The surface this binder covers combines a target helix, rich in alanine and serine and ending in valine and isoleucine, with neighbouring strands and loops that include a tyrosine. Arginines lie along one side. The target is a GNAT acetyltransferase, a toxin component from Bifidobacteriaceae.

Target sequence: MNEFLPPRRLEENDDIAGFESGLPVVDDWLHNRGLRAQRNGTAVVYASWEKNGPLAGFYTLGAYSVSRDEISGGWMRRNAPKRVPVILLGMLGVDIRYQRSGIGKHLLRDAILRASSAASVIGAKALIVEPAGGSDPFYRKYGFQEIPGTGYLYVKLER

We start from an 84-residue minibinder: SKESELVMFVLEMLGEMDDPKLAAAAFKLFMMEKNKKISKKNFPEDFEKAFKSMSEEEKEQLKKEFKEYAKSLTEEEKEEILNS

The predicted pose of the binder on its target:
């Protein structure tokens, strides 16, 4: 069993060059755009290393909103303002060396906890994701549900 | 938007600590000490009002101060924060 450190905010001097998820969009974004997005305040990158080893995976959180008019029903629309404030799980990537070793669940659990912790400080209705590359079953396994009328899945952050 | 700026500010601040629950608790205590108008009972509303009244310079200074505060916490202090 691999031991993975708790995800932490990516730092400018972190060694990320060897990360390879097998999805070029994800790999290119981390290598070439992630730290810039963080500096610009458009995303925060959280990364997890194998203990005494390389970068194993990462996810991103960002501010987002969903137009109430695009939501066809359900909890997300109920009592919603015109723009529904949410936290976006923008990306979740796992290095090919660690795929199927539990780090995806580790990252997602941390993302939900971090989004929920942020929601305790400010109002955000949900953590949302737009699943890609056949990842819909992964998110649904961990409690995400469809936002009716959109391509997003969500979990509730409000109590 | 102002709502997006608020969310990103908080996400950035909470990213200063590895433990998300500790980060949120520490940030709340830090803000309540800095601004007596921010109460524990009504924290999200009080903080939003305070944030919206801050200049960009005040926001940047707050970021620096919280980063230093978070780094200064001993393991004993972190445990006290989580248990409070």
């Amino acid at each position: 069993m691999n031991e993975f450190l708790p995800p932490r905010r990516l730092e400018e001097n972190d060694d990320i060059a060897g990360f390879e998820s097998g999805l070029p969009v994800v790999d290119d974004w981390l290598h070439n755009r992630g730290l810039r997005a963080q500096r610009n305040g458009t995303a925060v990158v959280y990364a997890s290393w194998e203990k005494n080893g390389p970068l194993a995976g990462f996810y991103t959180l960002g501010a987002y909103s969903v137009s109430r008019d695009e939501i066809s029903g359900g909890w997300m629309r109920r009592n919603a303002p015109k723009r529904v404030p949410v936290i976006l799980l923008g990306m979740l990537g796992v290095d090919i060396r660690y795929q199927r070793s539990g780090i995806g669940k580790h990252l997602l659990r941390d993302a939900i906890l971090r989004a929920s912790s942020a929601a305790s400080v400010i109002g955000a209705k949900a953590l949302i994701v737009e699943p890609a590359g056949g990842s819909d079953p992964f998110y649904r396994k961990y409690g995400f549900q469809e936002i009716p009328g959109t391509g997003y899945l969500y979990v509730k952050l409000e109590r | 938007s102002k709502e997006s700026e608020l969310v990103m500010f908080v996400l950035e601040m909470l990213g200063e600590m590895d433990d998300p629950k500790l980060a949120a608790a520490a940030f709340k205590l830090f803000m309540m000490e800095k601004n007596k108008k921010i109460s524990k009972k009504n924290f999200p509303e009080d903080f939003e009002k305070a944030f919206k009244s801050m200049s960009e310079e005040e926001k940047e200074q707050l970021k620096k101060e919280f980063k230093e505060y978070a780094k200064s916490l001993t393991e004993e202090e972190k445990e006290e924060i989580l248990n409070s």

The binder's first helix lies across the target's strands and helix, while its second and third helices gather around the target's V121. All structures and outcomes here come from a prediction model, not from measurement, and real binding may differ.

## Variant 1: K28D

We begin in the binder's second helix with K28D. The lysine hydrogen-bonds to the target's S120 and rests against both S120 and V121. The result is a large predicted loss. Aspartate only grazes V121, and the binder's F47 loses its contact with that valine too. The short, negative side chain probably cannot span the gap that lysine crosses.

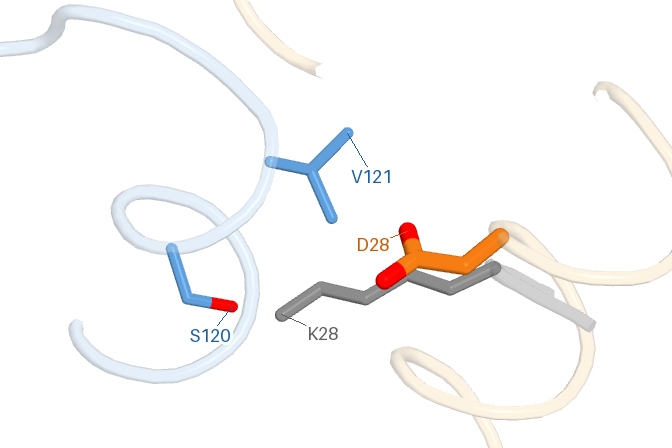
K28D beside the target's S120 and V121, with the old side chain in gray, the new one in orange and target residues in blue. In every panel, a dashed line is a polar contact in that particular model; only those that persist from model to model count as bonds in the text.

## Variant 2: F43Y

F43Y adds a hydroxyl to a ring in the binder's third helix that leans on the target's V121. Predicted affinity is essentially unchanged, so we keep phenylalanine. Tyrosine holds the same contact, although the binder's K28 no longer nestles against S120. There seems to be room for the hydroxyl, but no reward for it.

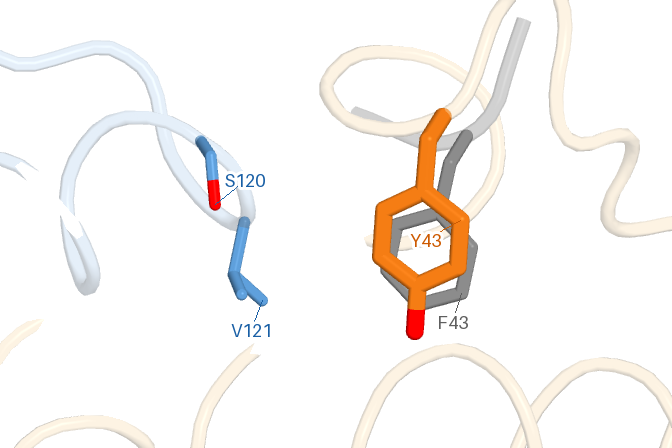
F43Y with the target's S120 and V121.

## Variant 3: L14F

In the first helix, we try L14F. The leucine touches the target's A118 and makes a backbone hydrogen bond to R114. This variant comes out behind in the prediction. The ring keeps those contacts and also reaches S117 and V121, but the binder's D18 loses its backbone hydrogen bond to R114. The extra bulk may disturb the neighbouring loop.

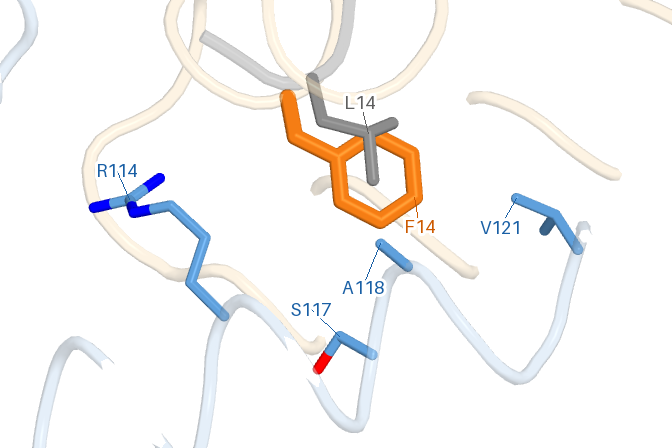
L14F among the target's R114, S117, A118 and V121.

## Variant 4: K28R

K28R returns us to the lysine that meets the target's S120 and V121. The prediction comes out level, and lysine stays. Arginine retains the hydrogen bond to S120, though not the close packing. Set beside aspartate, this suggests that length, positive charge or both matter here.

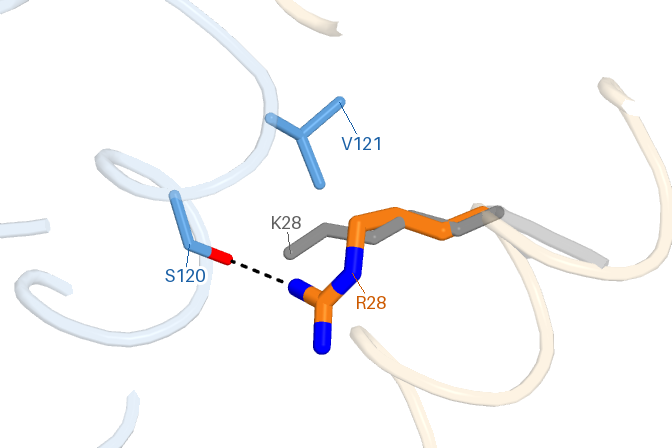
K28R next to the target's S120 and V121.

## Variant 5: S4I/S39T

Now two changes come together, S4I/S39T. The binder's S4, early in the first helix, just brushes the target's A63, and S39 sits in a loop with no lasting target contact. The pair brings a predicted gain and becomes the best design so far. Isoleucine settles against A63 and Y64, while threonine remains uninvolved. Added hydrophobic contact is a plausible reason, but we cannot separate the two changes.

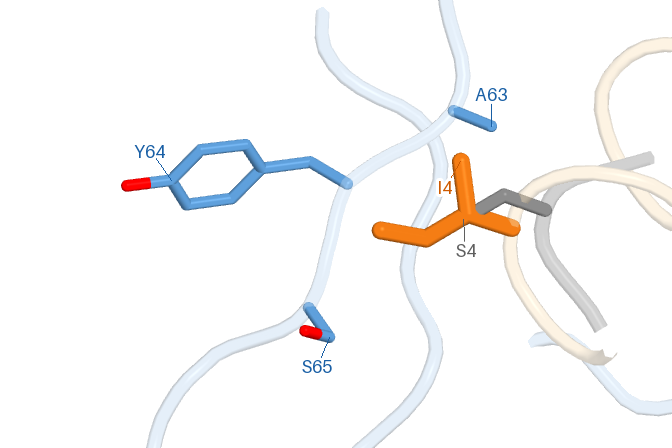
S4I near the target's A63, Y64 and S65.

## Variant 6: F27Y

F27Y puts a hydroxyl on another ring touching the target's V121, this time from the binder's second helix. The variant badly underperforms in silico. The model cannot place it reliably on the target, so we have no new contacts to read. Perhaps this ring is too enclosed to accept a polar group.

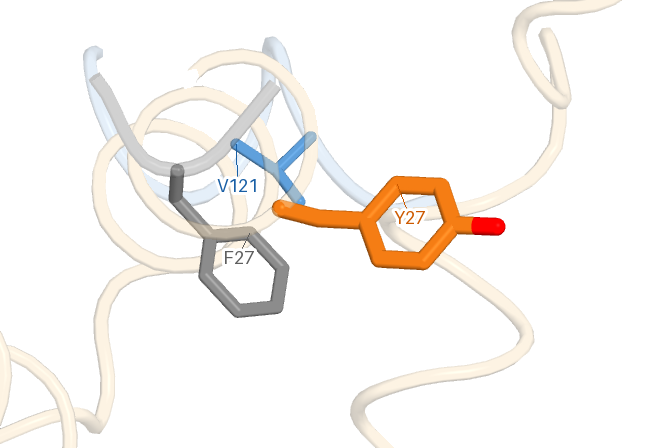
F27Y and the target's V121, with the variant superimposed on the earlier design's pose.

## Variant 7: E12A

With E12A we trim a first-helix glutamate that only skims the target's R9, Q38, G41 and V44. Predicted affinity holds steady, and the change is not adopted. Alanine still lightly touches R9 and V44. Despite the nearby arginine, the glutamate appears to contribute little.

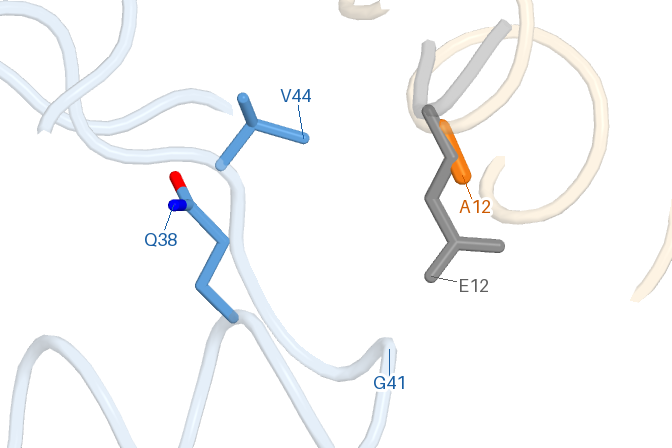
E12A with the target's Q38, G41 and V44.

## Variant 8: G15D

One turn along, G15D gives a side chain to a glycine that makes only faint contact with the target's R9, Y46 and R114. Predicted affinity is higher, and we carry this change forward. Aspartate forms salt bridges with both arginines, and it hydrogen-bonds to Y46 and lies against it. Nearby contacts rearrange: the binder's L11 shifts toward V44, L14 loses its backbone bond to R114, and K21 gains one to S117. The likely benefit is a negative charge placed between positive ones.

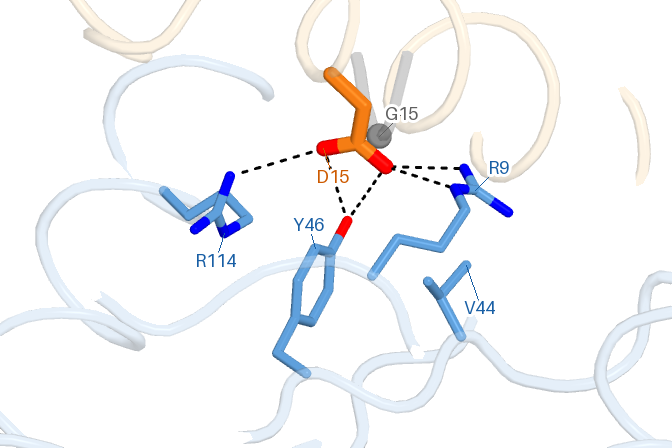
G15D amid the target's R9, V44, Y46 and R114.

## Variant 9: A24V

A24V enlarges an alanine in the binder's second helix that sits against the target's S117. It falls far behind in the prediction. Valine reaches V121 as well, but the binder's P20 loses contact with R114, and K21 loses its backbone bond to S117. The branched side chain probably wedges the helices apart, and valine also suits a helix less well than alanine.

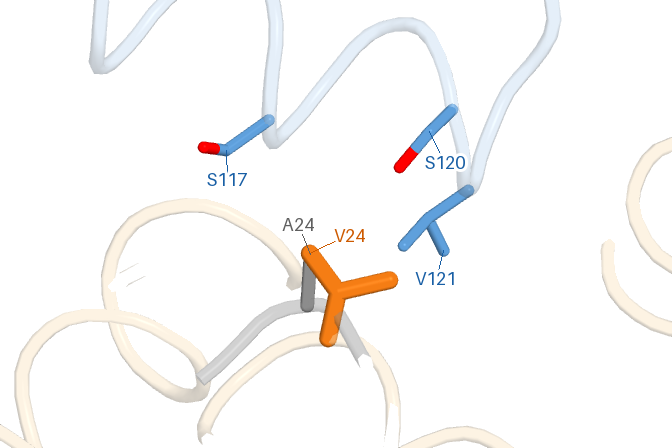
A24V facing the target's S117, S120 and V121.

## Variant 10: A24P/F47Y

A24P/F47Y alters that same alanine against the target's S117, together with a third-helix phenylalanine that covers V121 and I122. The predicted loss is severe, and no dependable binding arrangement emerges. Proline could break the second helix, or the hydroxyl could be unwelcome among hydrophobic neighbours. We cannot tell which change is responsible.

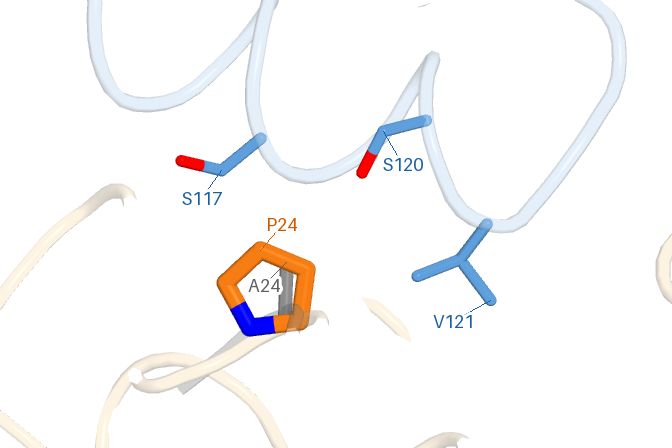
A24P with the target's S117, S120 and V121.

## Variant 11: P44D

P44D replaces a proline in the binder's third helix that fits against the target's V121, I122 and G123. Predicted affinity is much lower. Aspartate touches only I122, and the binder's V10 loses its own contact with that residue. A charged group is presumably a poor substitute for a compact, nonpolar ring over this hydrophobic patch.

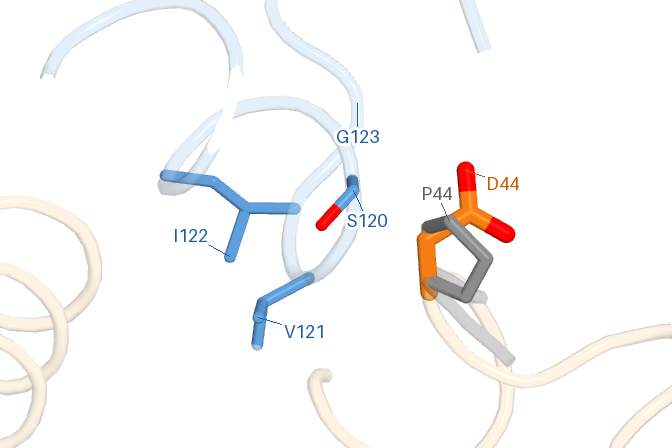
P44D by the target's S120, V121, I122 and G123.

## Variant 12: I4M

Next is I4M, where the binder's isoleucine currently contacts the target's A63. The prediction shows neither gain nor loss, so isoleucine remains. Methionine extends to G41 and T42 while keeping A63. Touching more of this edge seems to add little.

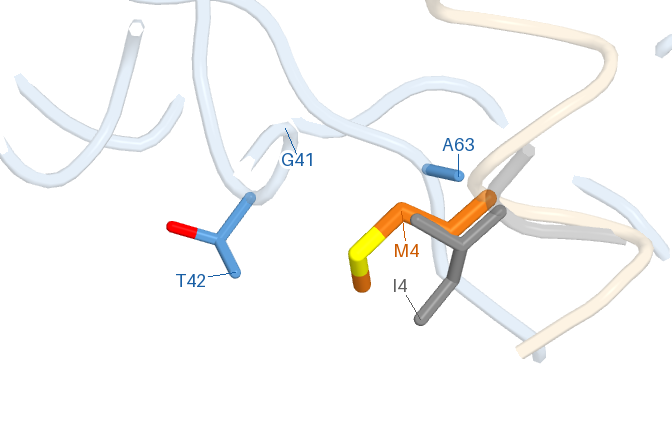
I4M alongside the target's G41, T42 and A63.

## Variant 13: L14F

We revisit L14F, now with D15 next door and the leucine resting on the target's S117 and A118. This time the variant ties with the best design so far in silico, and leucine is retained. The ring again reaches V121, but D15 loses its salt bridge to R114 and its contacts with Y46. Added packing may offset those losses. In both backgrounds, phenylalanine appears to unsettle a neighbour's bond to R114.

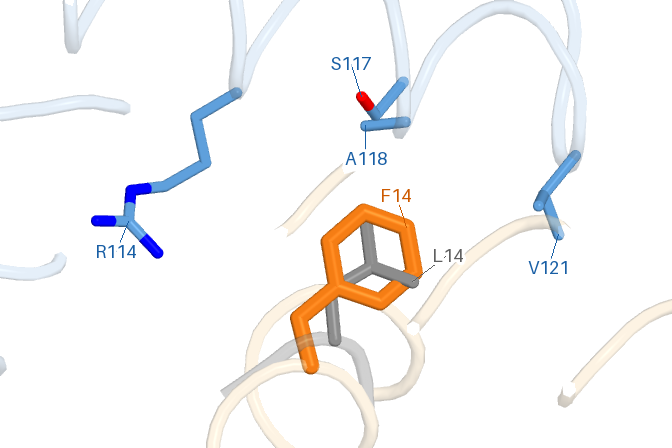
L14F in the D15-containing design, with the target's R114, S117, A118 and V121.

## Variant 14: E48R

E48R reverses the charge of a third-helix residue that has no stable contact with the target. It outperforms in silico and becomes the best design so far. Arginine hydrogen-bonds to the backbone of the target's I122 and G123. A helix exposes carbonyl oxygens at its C-terminal end, which likely explains why a positive donor suits this spot better than glutamate. Meanwhile the binder's L11 gains contact with R114, and D15 lets go of Y46 while keeping its salt bridges.

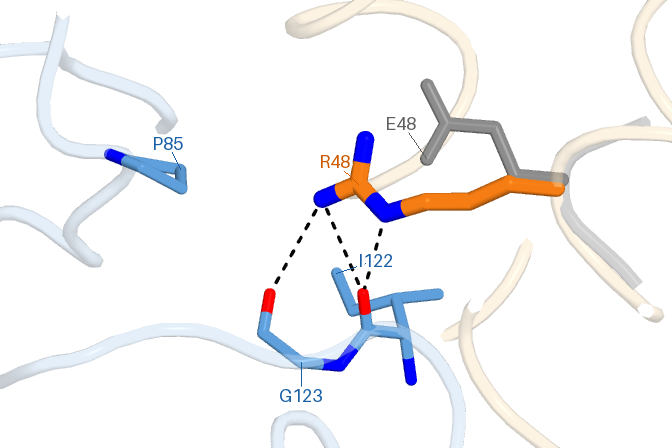
E48R near the target's P85, I122 and G123.

## Variant 15: I4S/R48K

I4S/R48K swaps the binder's isoleucine against the target's A63 and its arginine bonded to the backbone of I122 and G123. Predicted affinity stays about the same, and neither change is kept. Serine hydrogen-bonds to the backbone of G41. Lysine bonds to the backbone of I122 and lies along that residue, while the binder's P44 loses touch with G123. Both positions may accept alternatives, although opposing effects could be cancelling.

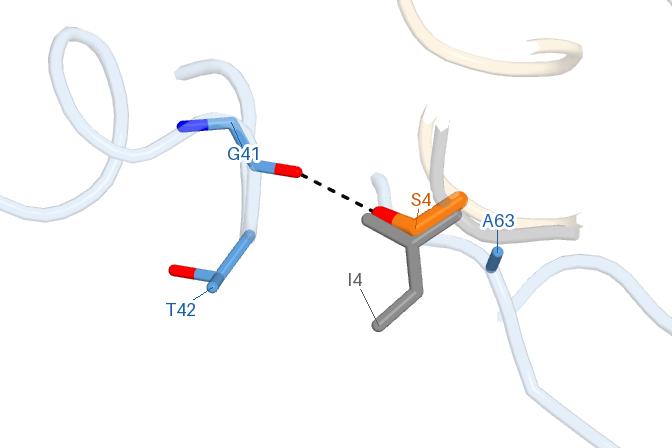
I4S with the target's G41, T42 and A63.

## What this target wants

The best design overall is variant 14, carrying S4I/G15D/S39T/E48R. It comes out far ahead of the start in the prediction, with a confidently modelled interface.

Final sequence: SKEIELVMFVLEMLDEMDDPKLAAAAFKLFMMEKNKKITKKNFPEDFRKAFKSMSEEEKEQLKKEFKEYAKSLTEEEKEEILNS

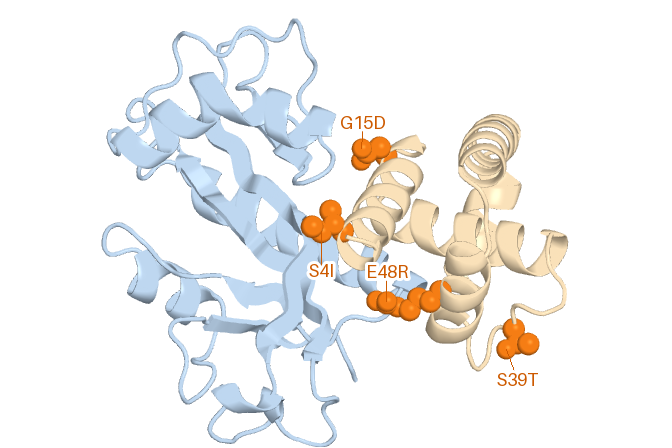
The final complex, with the target in pale blue, the binder in pale orange and side chains that differ from the start as orange spheres.

The predictions favor a close, nonpolar fit around the target's V121 and I122, supplied by the binder's V10, F27, F43, P44 and F47. The binder's L6, V7, M8 and L11 extend that surface toward the strands, though they remain untested, as does V10.

Around this core, the predictions favor well-placed charges: aspartate at binder position 15 between the target's R9 and R114, arginine or perhaps lysine at 48 to cap the target helix, and a long, positive side chain at 28. Alanine fits best at 24 among the residues tried, and phenylalanine offers nothing over leucine at 14. Positions 4, 12 and 43 look more forgiving.

What the predictions disfavor is aspartate at 28 or 44, a hydroxyl on the ring at 27, valine at 24, and the A24P/F47Y combination.